The target is a RidA family protein from Leucobacter, and the site is a largely helical surface where alanines and a proline lie among charged residues.

Target sequence: MTAAPAPRPGIRRYSPDGIAPPVGAYSHLAAVSGPAEWVFISGQVGADRDGVVPDDVAAQTRNALRNIEALITAAGGTPQSIVRCMTFLVGAEHMPEYAAARNAIFAEWFPAGDLPGHSLAIVAGLARPQLLVEIEGWIALPARG

Starting binder, a 76-residue minibinder: SKLEKVIELLRKKGYEVEVVRYSEEDDQYVLEVKKDGKKRKWVLAKFGDKHFLYDEYGNPVLYVDKNGKIKVIKLD

Backbone model:
């Protein structure tokens, strides 16, 4: 017995006119309309698939985002399912390397330029001293029947 | 090279510039830039068919297009 495919949620990531444009790689708003399964992605750190944490923040950022992509895929979505992310970054000195690495992957994931909602905080540390970046997020998937 | 063009422009604008490292895996040049006694870390990295220079806050200050032309976004 096959059920009809569930309708995809309407995800719209946008920045309205009449307000200063975003100062970084994000949209001011991310809206979800219609039935959806909301999935929270626990913060991903910069470990690769073998559990190795590289020294540099650009590599950790790439690892964290690829871990997010793998989780989204396992949940049945794509990076287009992302509504919002939150980044925790250890040390302001890591901002340019983090931003460049994130932007390269976001260009791949969002070729239309409709980037997710996003917050970033500079923090004193993460769970272990070698960890420089942690990224969490919310995705919206078709509602399960 | 795109790096050489960017460094030349920064030096004309009064920056002292040193390439600290190149990350092959992430295709990034990490630069140390200094102006008015302040030293900062900036990064030149590929984004699509362009190379963007990101300041210490992660904001783009210029890019080099696929033809090697520099477009300045915000640079003192």
């Amino acid at each position: 017995m096959t059920a009809a495919p569930a309708p995809r949620p309407g995800i719209r990531r946008y920045s309205p006119d009449g307000i200063a444009p975003p100062v970084g790689a994000y949209s001011h708003l991310a809206a979800v309309s219609g039935p959806a399964e909301w999935v929270f992605i626990s913060g991903q750190v910069g470990a690769d698939r073998d559990g190795v944490v590289p020294d540099d923040v650009a590599a950790q950022t790439r690892n964290a985002l690829r871990n997010i992509e793998a989780l989204i895929t396992a949940a049945g979505g794509t990076p287009q399912s992302i509504v919002r992310c939150m980044t925790f970054l250890v040390g302001a000195e890591h901002m340019p390397e983090y931003a460049a690495a994130r932007n390269a992957i976001f260009a791949e994931w969002f070729p239309a330029g409709d980037l997710p909602g996003h917050s970033l905080a500079i923090v004193a540390g993460l769970a272990r001293p070698q960890l420089l970046v942690e990224i969490e997020g919310w995705i919206a998937l078709p509602a399960r029947g | 090279s795109k790096l050489e063009k960017v460094i030349e422009l920064l030096r004309k604008k009064g920056y002292e510039v040193e390439v600290v490292r190149y990350s092959e895996e992430d295709d990034q040049y990490v630069l140390e830039v200094k102006k008015d006694g302040k030293k900062r870390k900036w990064v030149l990295a590929k984004f699509g068919d362009k190379h963007f220079l990101y300041d210490e806050y992660g904001n783009p200050v210029l890019y080099v297009d696929k033809n090697g032309k520099i477009k300045v976004i915000k640079l003192d």

All structures and outcomes here are computed predictions, not laboratory measurements.

At the start, binder R21 and K41 form salt bridges with target E97, and K41 also hydrogen-bonds to the backbone of target E93. Binder V30, V43, Y54 and F47 lie along the target helix from P96 to A107, while binder loop residues E25 and D26 pair with target R62.

## D26V and K46M

Following D26V and K46M, the binder is predicted to bind far less tightly, and it has no reliable pose. Binder D26 pairs with target R62, despite sitting near acidic D56, whereas K46 only grazes target A104. Losing that salt bridge is a plausible cause, though the mutations are not separated.

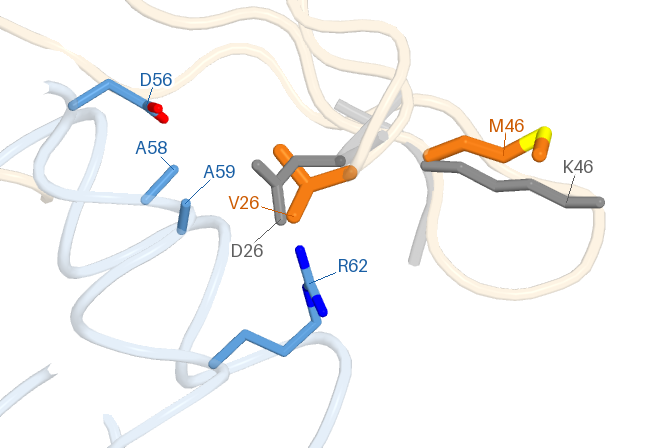
D26V and K46M laid onto the earlier pose, with old side chains gray, new ones orange, and target D56, A58, A59 and R62 blue. Each close-up shows one of several predicted models, with close polar atoms joined by dashes; only those that persist from model to model count as bonds in the text.

## S23L

Should the binder carry S23L, its predicted affinity holds steady. On strand 1, serine makes no lasting contact, and leucine just brushes target D56 and A58. Binder Y54 gains a hydrogen bond to target N103 and binder D26 no longer crowds D56, without net benefit. The starting design stays.

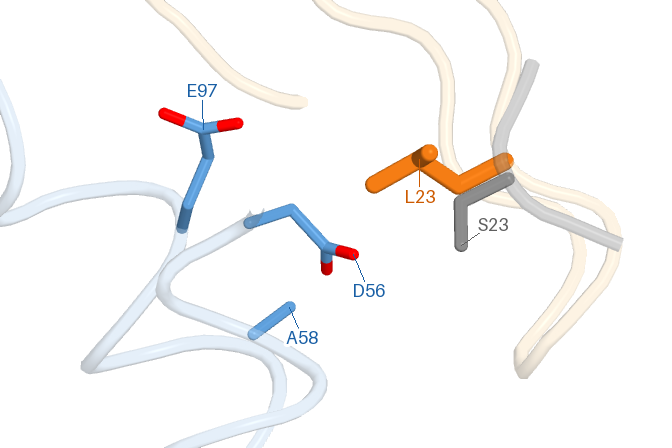
S23L beside target D56, A58 and E97.

## F47Q

Predicted affinity for the F47Q variant goes up. Glutamine on strand 3 rests against target N103 and A107 as phenylalanine does, and binder Y54 gains a hydrogen bond to N103. A flexible amide may suit this partly polar patch better than a ring. F47Q is carried forward.

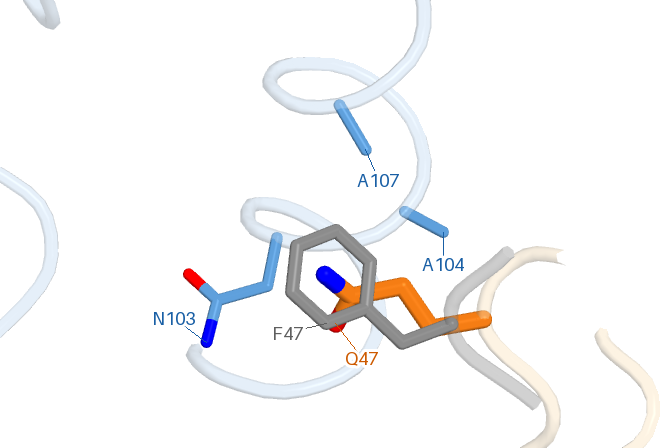
F47Q beside target N103, A104 and A107.

## R21K and V43L

The R21K and V43L variant, set against the best design so far, is a much weaker predicted binder, with no dependable placement. Binder R21 pairs with target E97, and V43 on strand 3 sits against target P96 and E97. Lysine keeps the charge, so I suspect the longer leucine fits poorly.

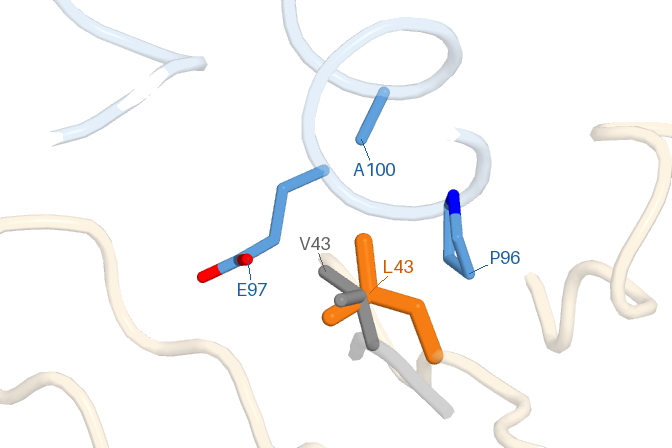
V43L beside target P96, E97 and A100.

## R21K and E56A

The R21K and E56A variant is predicted to perform on par with the best design so far, and is not kept. Lysine retains the bridge to target E97 and adds one to D56. Binder loop position 56 skims target A92, M95 and P96 either way. This tolerance of R21K points to V43L as the previous variant's problem.

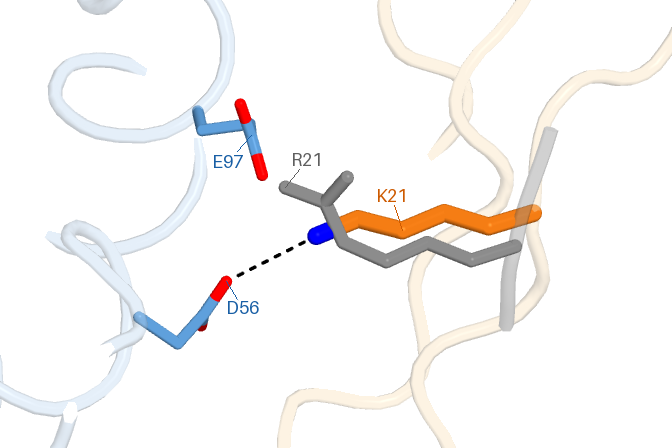
R21K beside target D56 and E97.

## V30T and G58V

With V30T and G58V, modelled binding becomes far weaker and the pose uncertain. Threonine puts a hydroxyl where V30 on strand 2 meets target E97. Loop residue G58 lies just off target M95, P96 and A99, where valine could crowd the helix or strain the loop. Either mutation might be responsible.

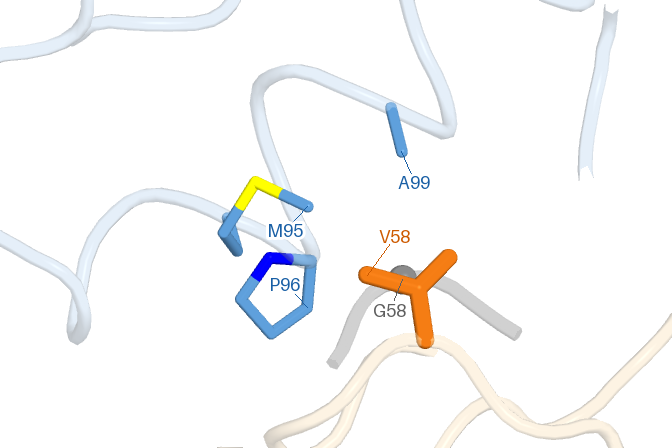
G58V beside target M95, P96 and A99.

## D55N

If the binder carries D55N, its affinity is expected to hold steady. Both loop side chains only graze target P96, so this charge seems dispensable. The hydrogen bond from binder Y54 to target N103 disappears at no evident cost. D55 stays.

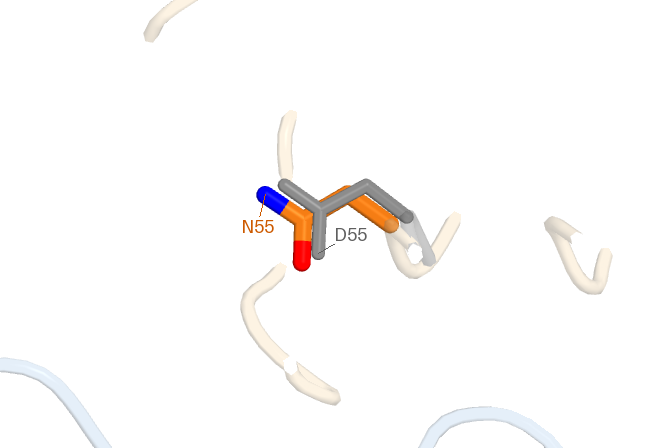
D55N, with no target residue close enough to draw.

## S23L and Q28L

Computed affinity for the S23L and Q28L variant rises. L23 now packs against target D56. On strand 2, Q28 lightly touches target A58, E97, A100 and A101, while leucine brushes only A58 and A100. Binder K41 gains packing against E97 as V30 loses it, and binder D26 no longer crowds D56.

Since S23L alone was neutral earlier, Q28L or the pairing probably matters, perhaps by placing nonpolar surface opposite the alanines. Both are carried forward.

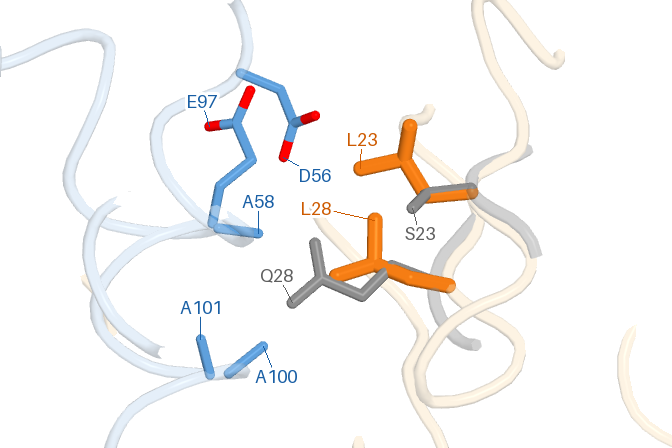
Q28L and S23L beside target D56, A58, E97, A100 and A101.

## K41Y and Y54F

The K41Y and Y54F variant is a far weaker predicted binder than the best design so far, and cannot be placed confidently. Binder K41 engages the target's E93 backbone, P96 and E97, and tyrosine cannot replace its charge. On strand 4, phenylalanine removes the hydroxyl available to target N103. I suspect K41Y more, since D55N lost the N103 bond harmlessly.

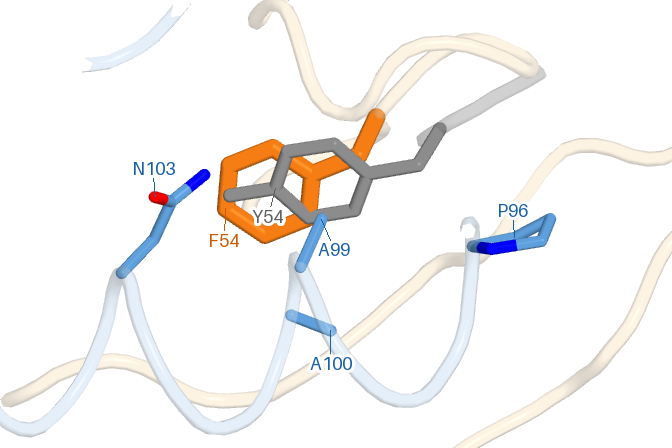
Y54F beside target P96, A99, A100 and N103.

## V43F and D55E

Against the target, the V43F and D55E variant is predicted to perform far worse, with no convincing pose. A ring may be too bulky for valine's place against target P96 and E97. Binder D55 only skims P96, but lengthening it could also contribute.

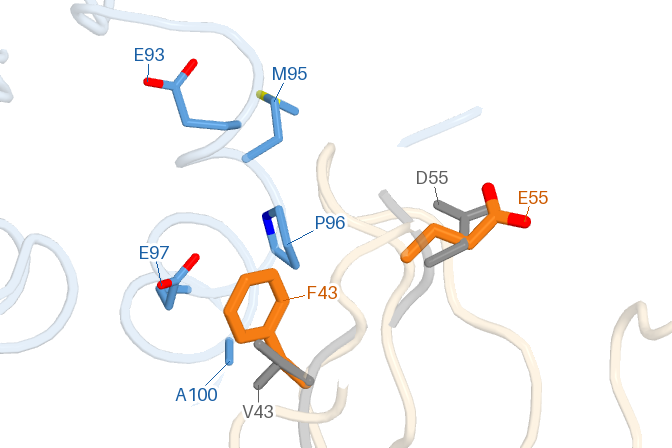
V43F and D55E laid onto the earlier pose, beside target E93, M95, P96, E97 and A100.

## K50L

Following K50L, the binder is expected to bind less tightly. Neither side chain at this strand 4 position makes steady target contact, and binder V30 regains packing against target E97. The contacts do not explain the loss.

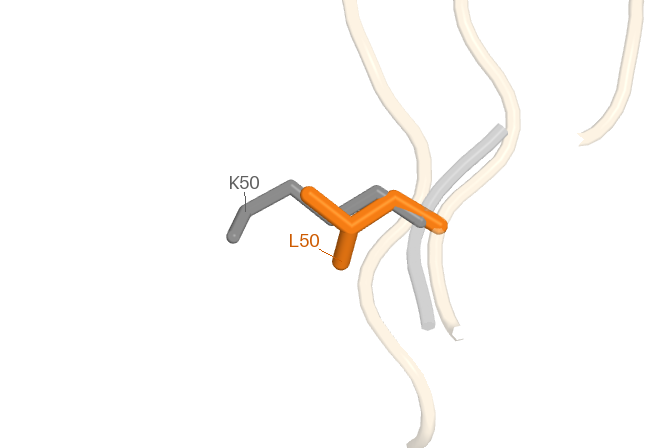
K50L, with no target residue near enough to show.

## K46R

Should the binder carry K46R, its modelled affinity is essentially unchanged. Both residues are long and positive, and both just reach target A104 from strand 3. K46 is retained.

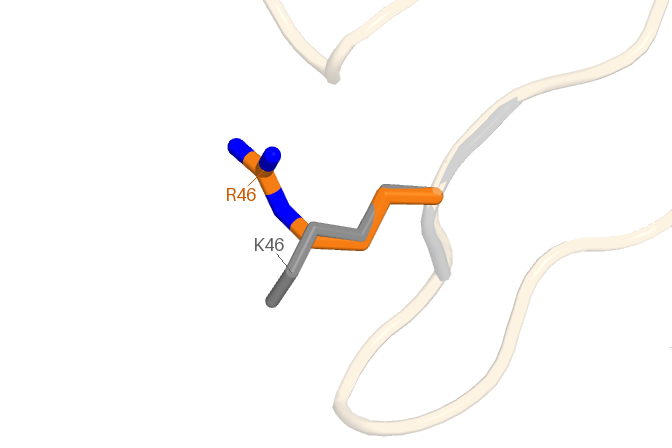
K46R, with no target residue within drawing range.

## Q47Y

Predicted affinity for the Q47Y variant drops sharply. Tyrosine still lies against target N103 and A107, and binder V30 regains packing against target E97, so the contacts hardly account for the drop. It does agree with F47Q in suggesting that this patch prefers glutamine to an aromatic ring.

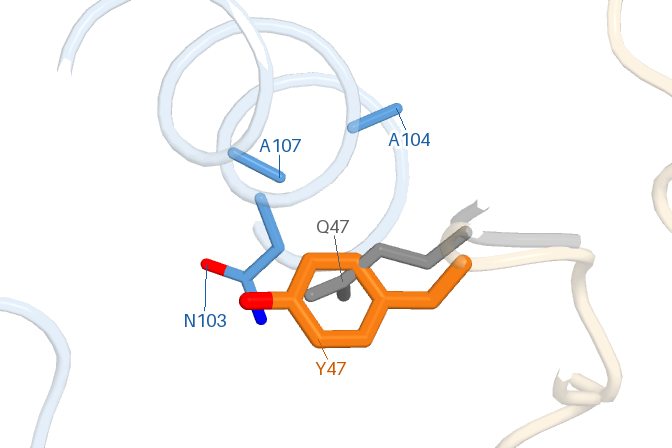
Q47Y beside target N103, A104 and A107.

## V30M and D55E

The V30M and D55E variant, compared with the best design so far, is a much weaker binder in the prediction. The mutated positions still only graze target E97 and P96, respectively. However, binder R21 loses its bridge to E97, and K41 loses its hold on the target's E93 backbone and P96. The longer side chains may displace these anchors.

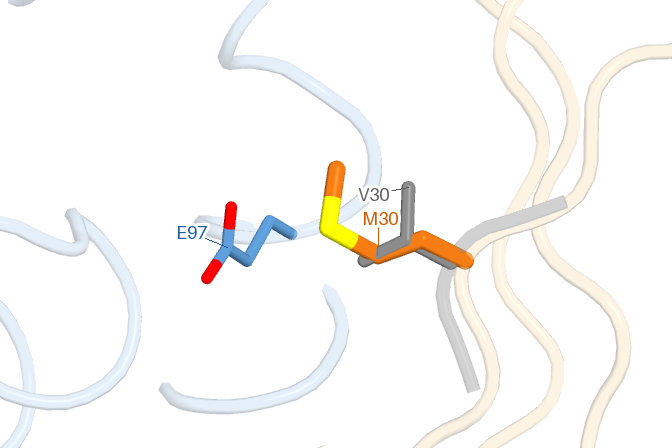
V30M beside target E97.

## V43D and D55L

The V43D and D55L variant is computed to perform far worse than the best design so far, leaving its placement unresolved. Aspartate replaces valine's nonpolar contact with a negative charge next to target E97, which probably repels it. The effect of D55L, near target P96, cannot be separated.

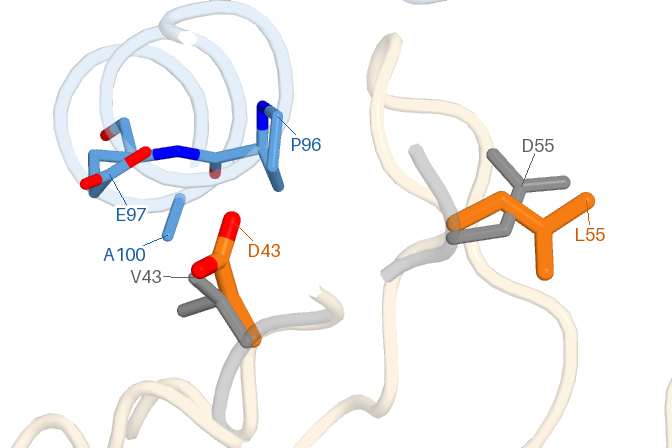
V43D and D55L laid onto the earlier pose, beside target P96, E97 and A100.

## R40E

After R40E, predicted binding is weaker. This strand 3 position has no steady target contact before or after, and binder V30 again gains packing against target E97. Reversing the charge could disfavor an acidic site from a distance, but no direct contact explains the result.

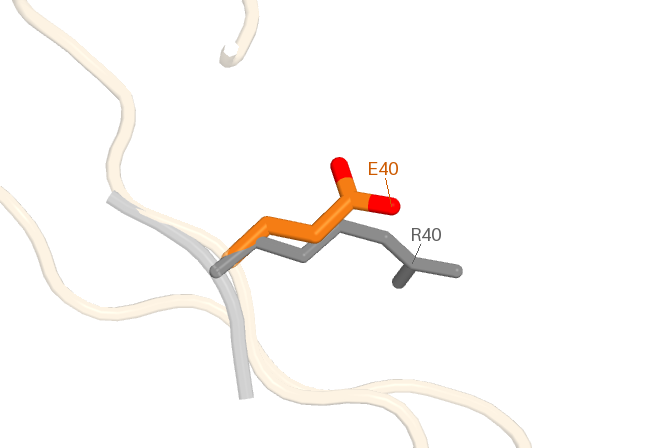
R40E, with no target residue close enough to appear.

## E25Y and V43L

If the binder carries E25Y and V43L, its predicted affinity falls steeply, and no trustworthy pose emerges. Tyrosine removes an acidic loop side chain lying against target R62, while leucine enlarges the residue facing target P96 and E97. Another failure involving V43L adds to the suspicion that space there is tight.

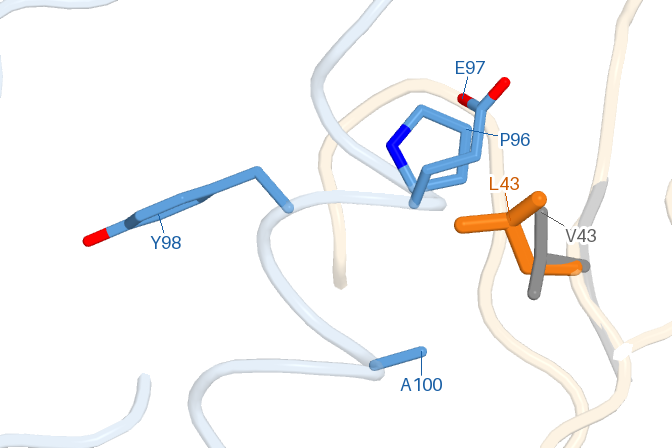
V43L laid onto the earlier pose, beside target P96, E97, Y98 and A100.

## G48L and N59E

Predicted affinity for the G48L and N59E variant goes up. Loop residue G48 makes no lasting contact, whereas leucine settles against target A107. Binder position 59 only brushes target V23 in either form. The added nonpolar contact is the likelier explanation, though it is not isolated. Both mutations are carried forward.

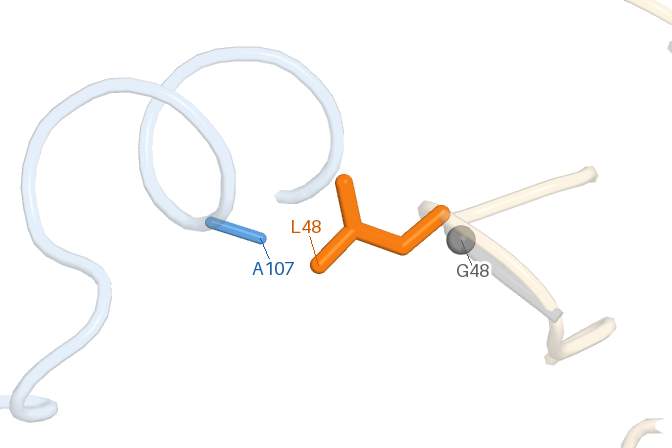
G48L beside target A107.

## Q47T and E59V

The Q47T and E59V variant, set against the best design so far, is a weaker predicted binder. Threonine contacts target A104 instead of N103 and A107, perhaps being too short to span them. Valine, like glutamate, merely grazes target V23, though it may share the blame.

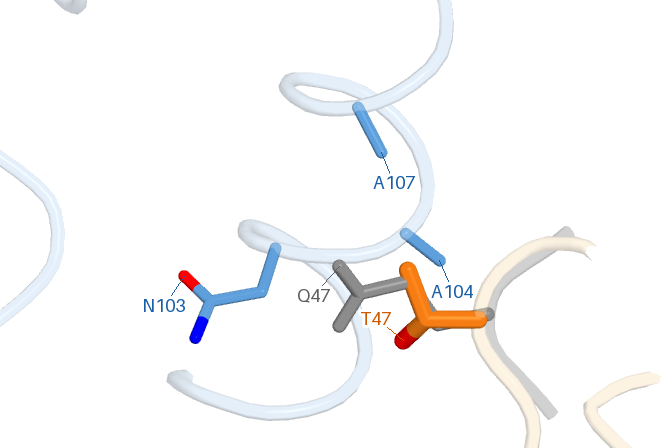
Q47T beside target N103, A104 and A107.

## The final design

The best design overall carries S23L, Q28L, F47Q, G48L and N59E. It is predicted to bind far better than the start, with a confidently modelled interface.

Final sequence: SKLEKVIELLRKKGYEVEVVRYLEEDDLYVLEVKKDGKKRKWVLAKQLDKHFLYDEYGEPVLYVDKNGKIKVIKLD

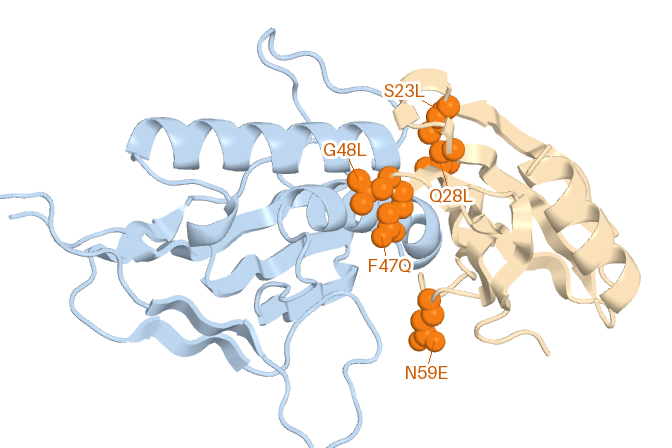
The final complex, with the target pale blue, the binder pale orange, and side chains that differ from the start as orange spheres.

## What this target wants

The predictions favor complementary charges around a closely fitted center. Binder K41 pairs with target E97 and hydrogen-bonds to the E93 backbone. Binder position 21 suits arginine or apparently lysine, with R21 finally bridging to target D56, while acidic E25 and D26 face target R62.

At the center, the predictions favor a small nonpolar V43 against target P96 and E97, with Y54 against target A100 and N103. Toward the edges, they favor leucines at binder 23 and 28 together, glutamine at 47 across target N103 and A107, and leucine at 48, tested only alongside E59.

Avoid aromatic rings at binder 47, and keep R40 and K50 although neither steadily touches the target. Larger or acidic residues at 43, replacements for V30 or G58, and removal of the charges at 25, 26 or 41 also look unfavorable, although each appears only in paired mutations.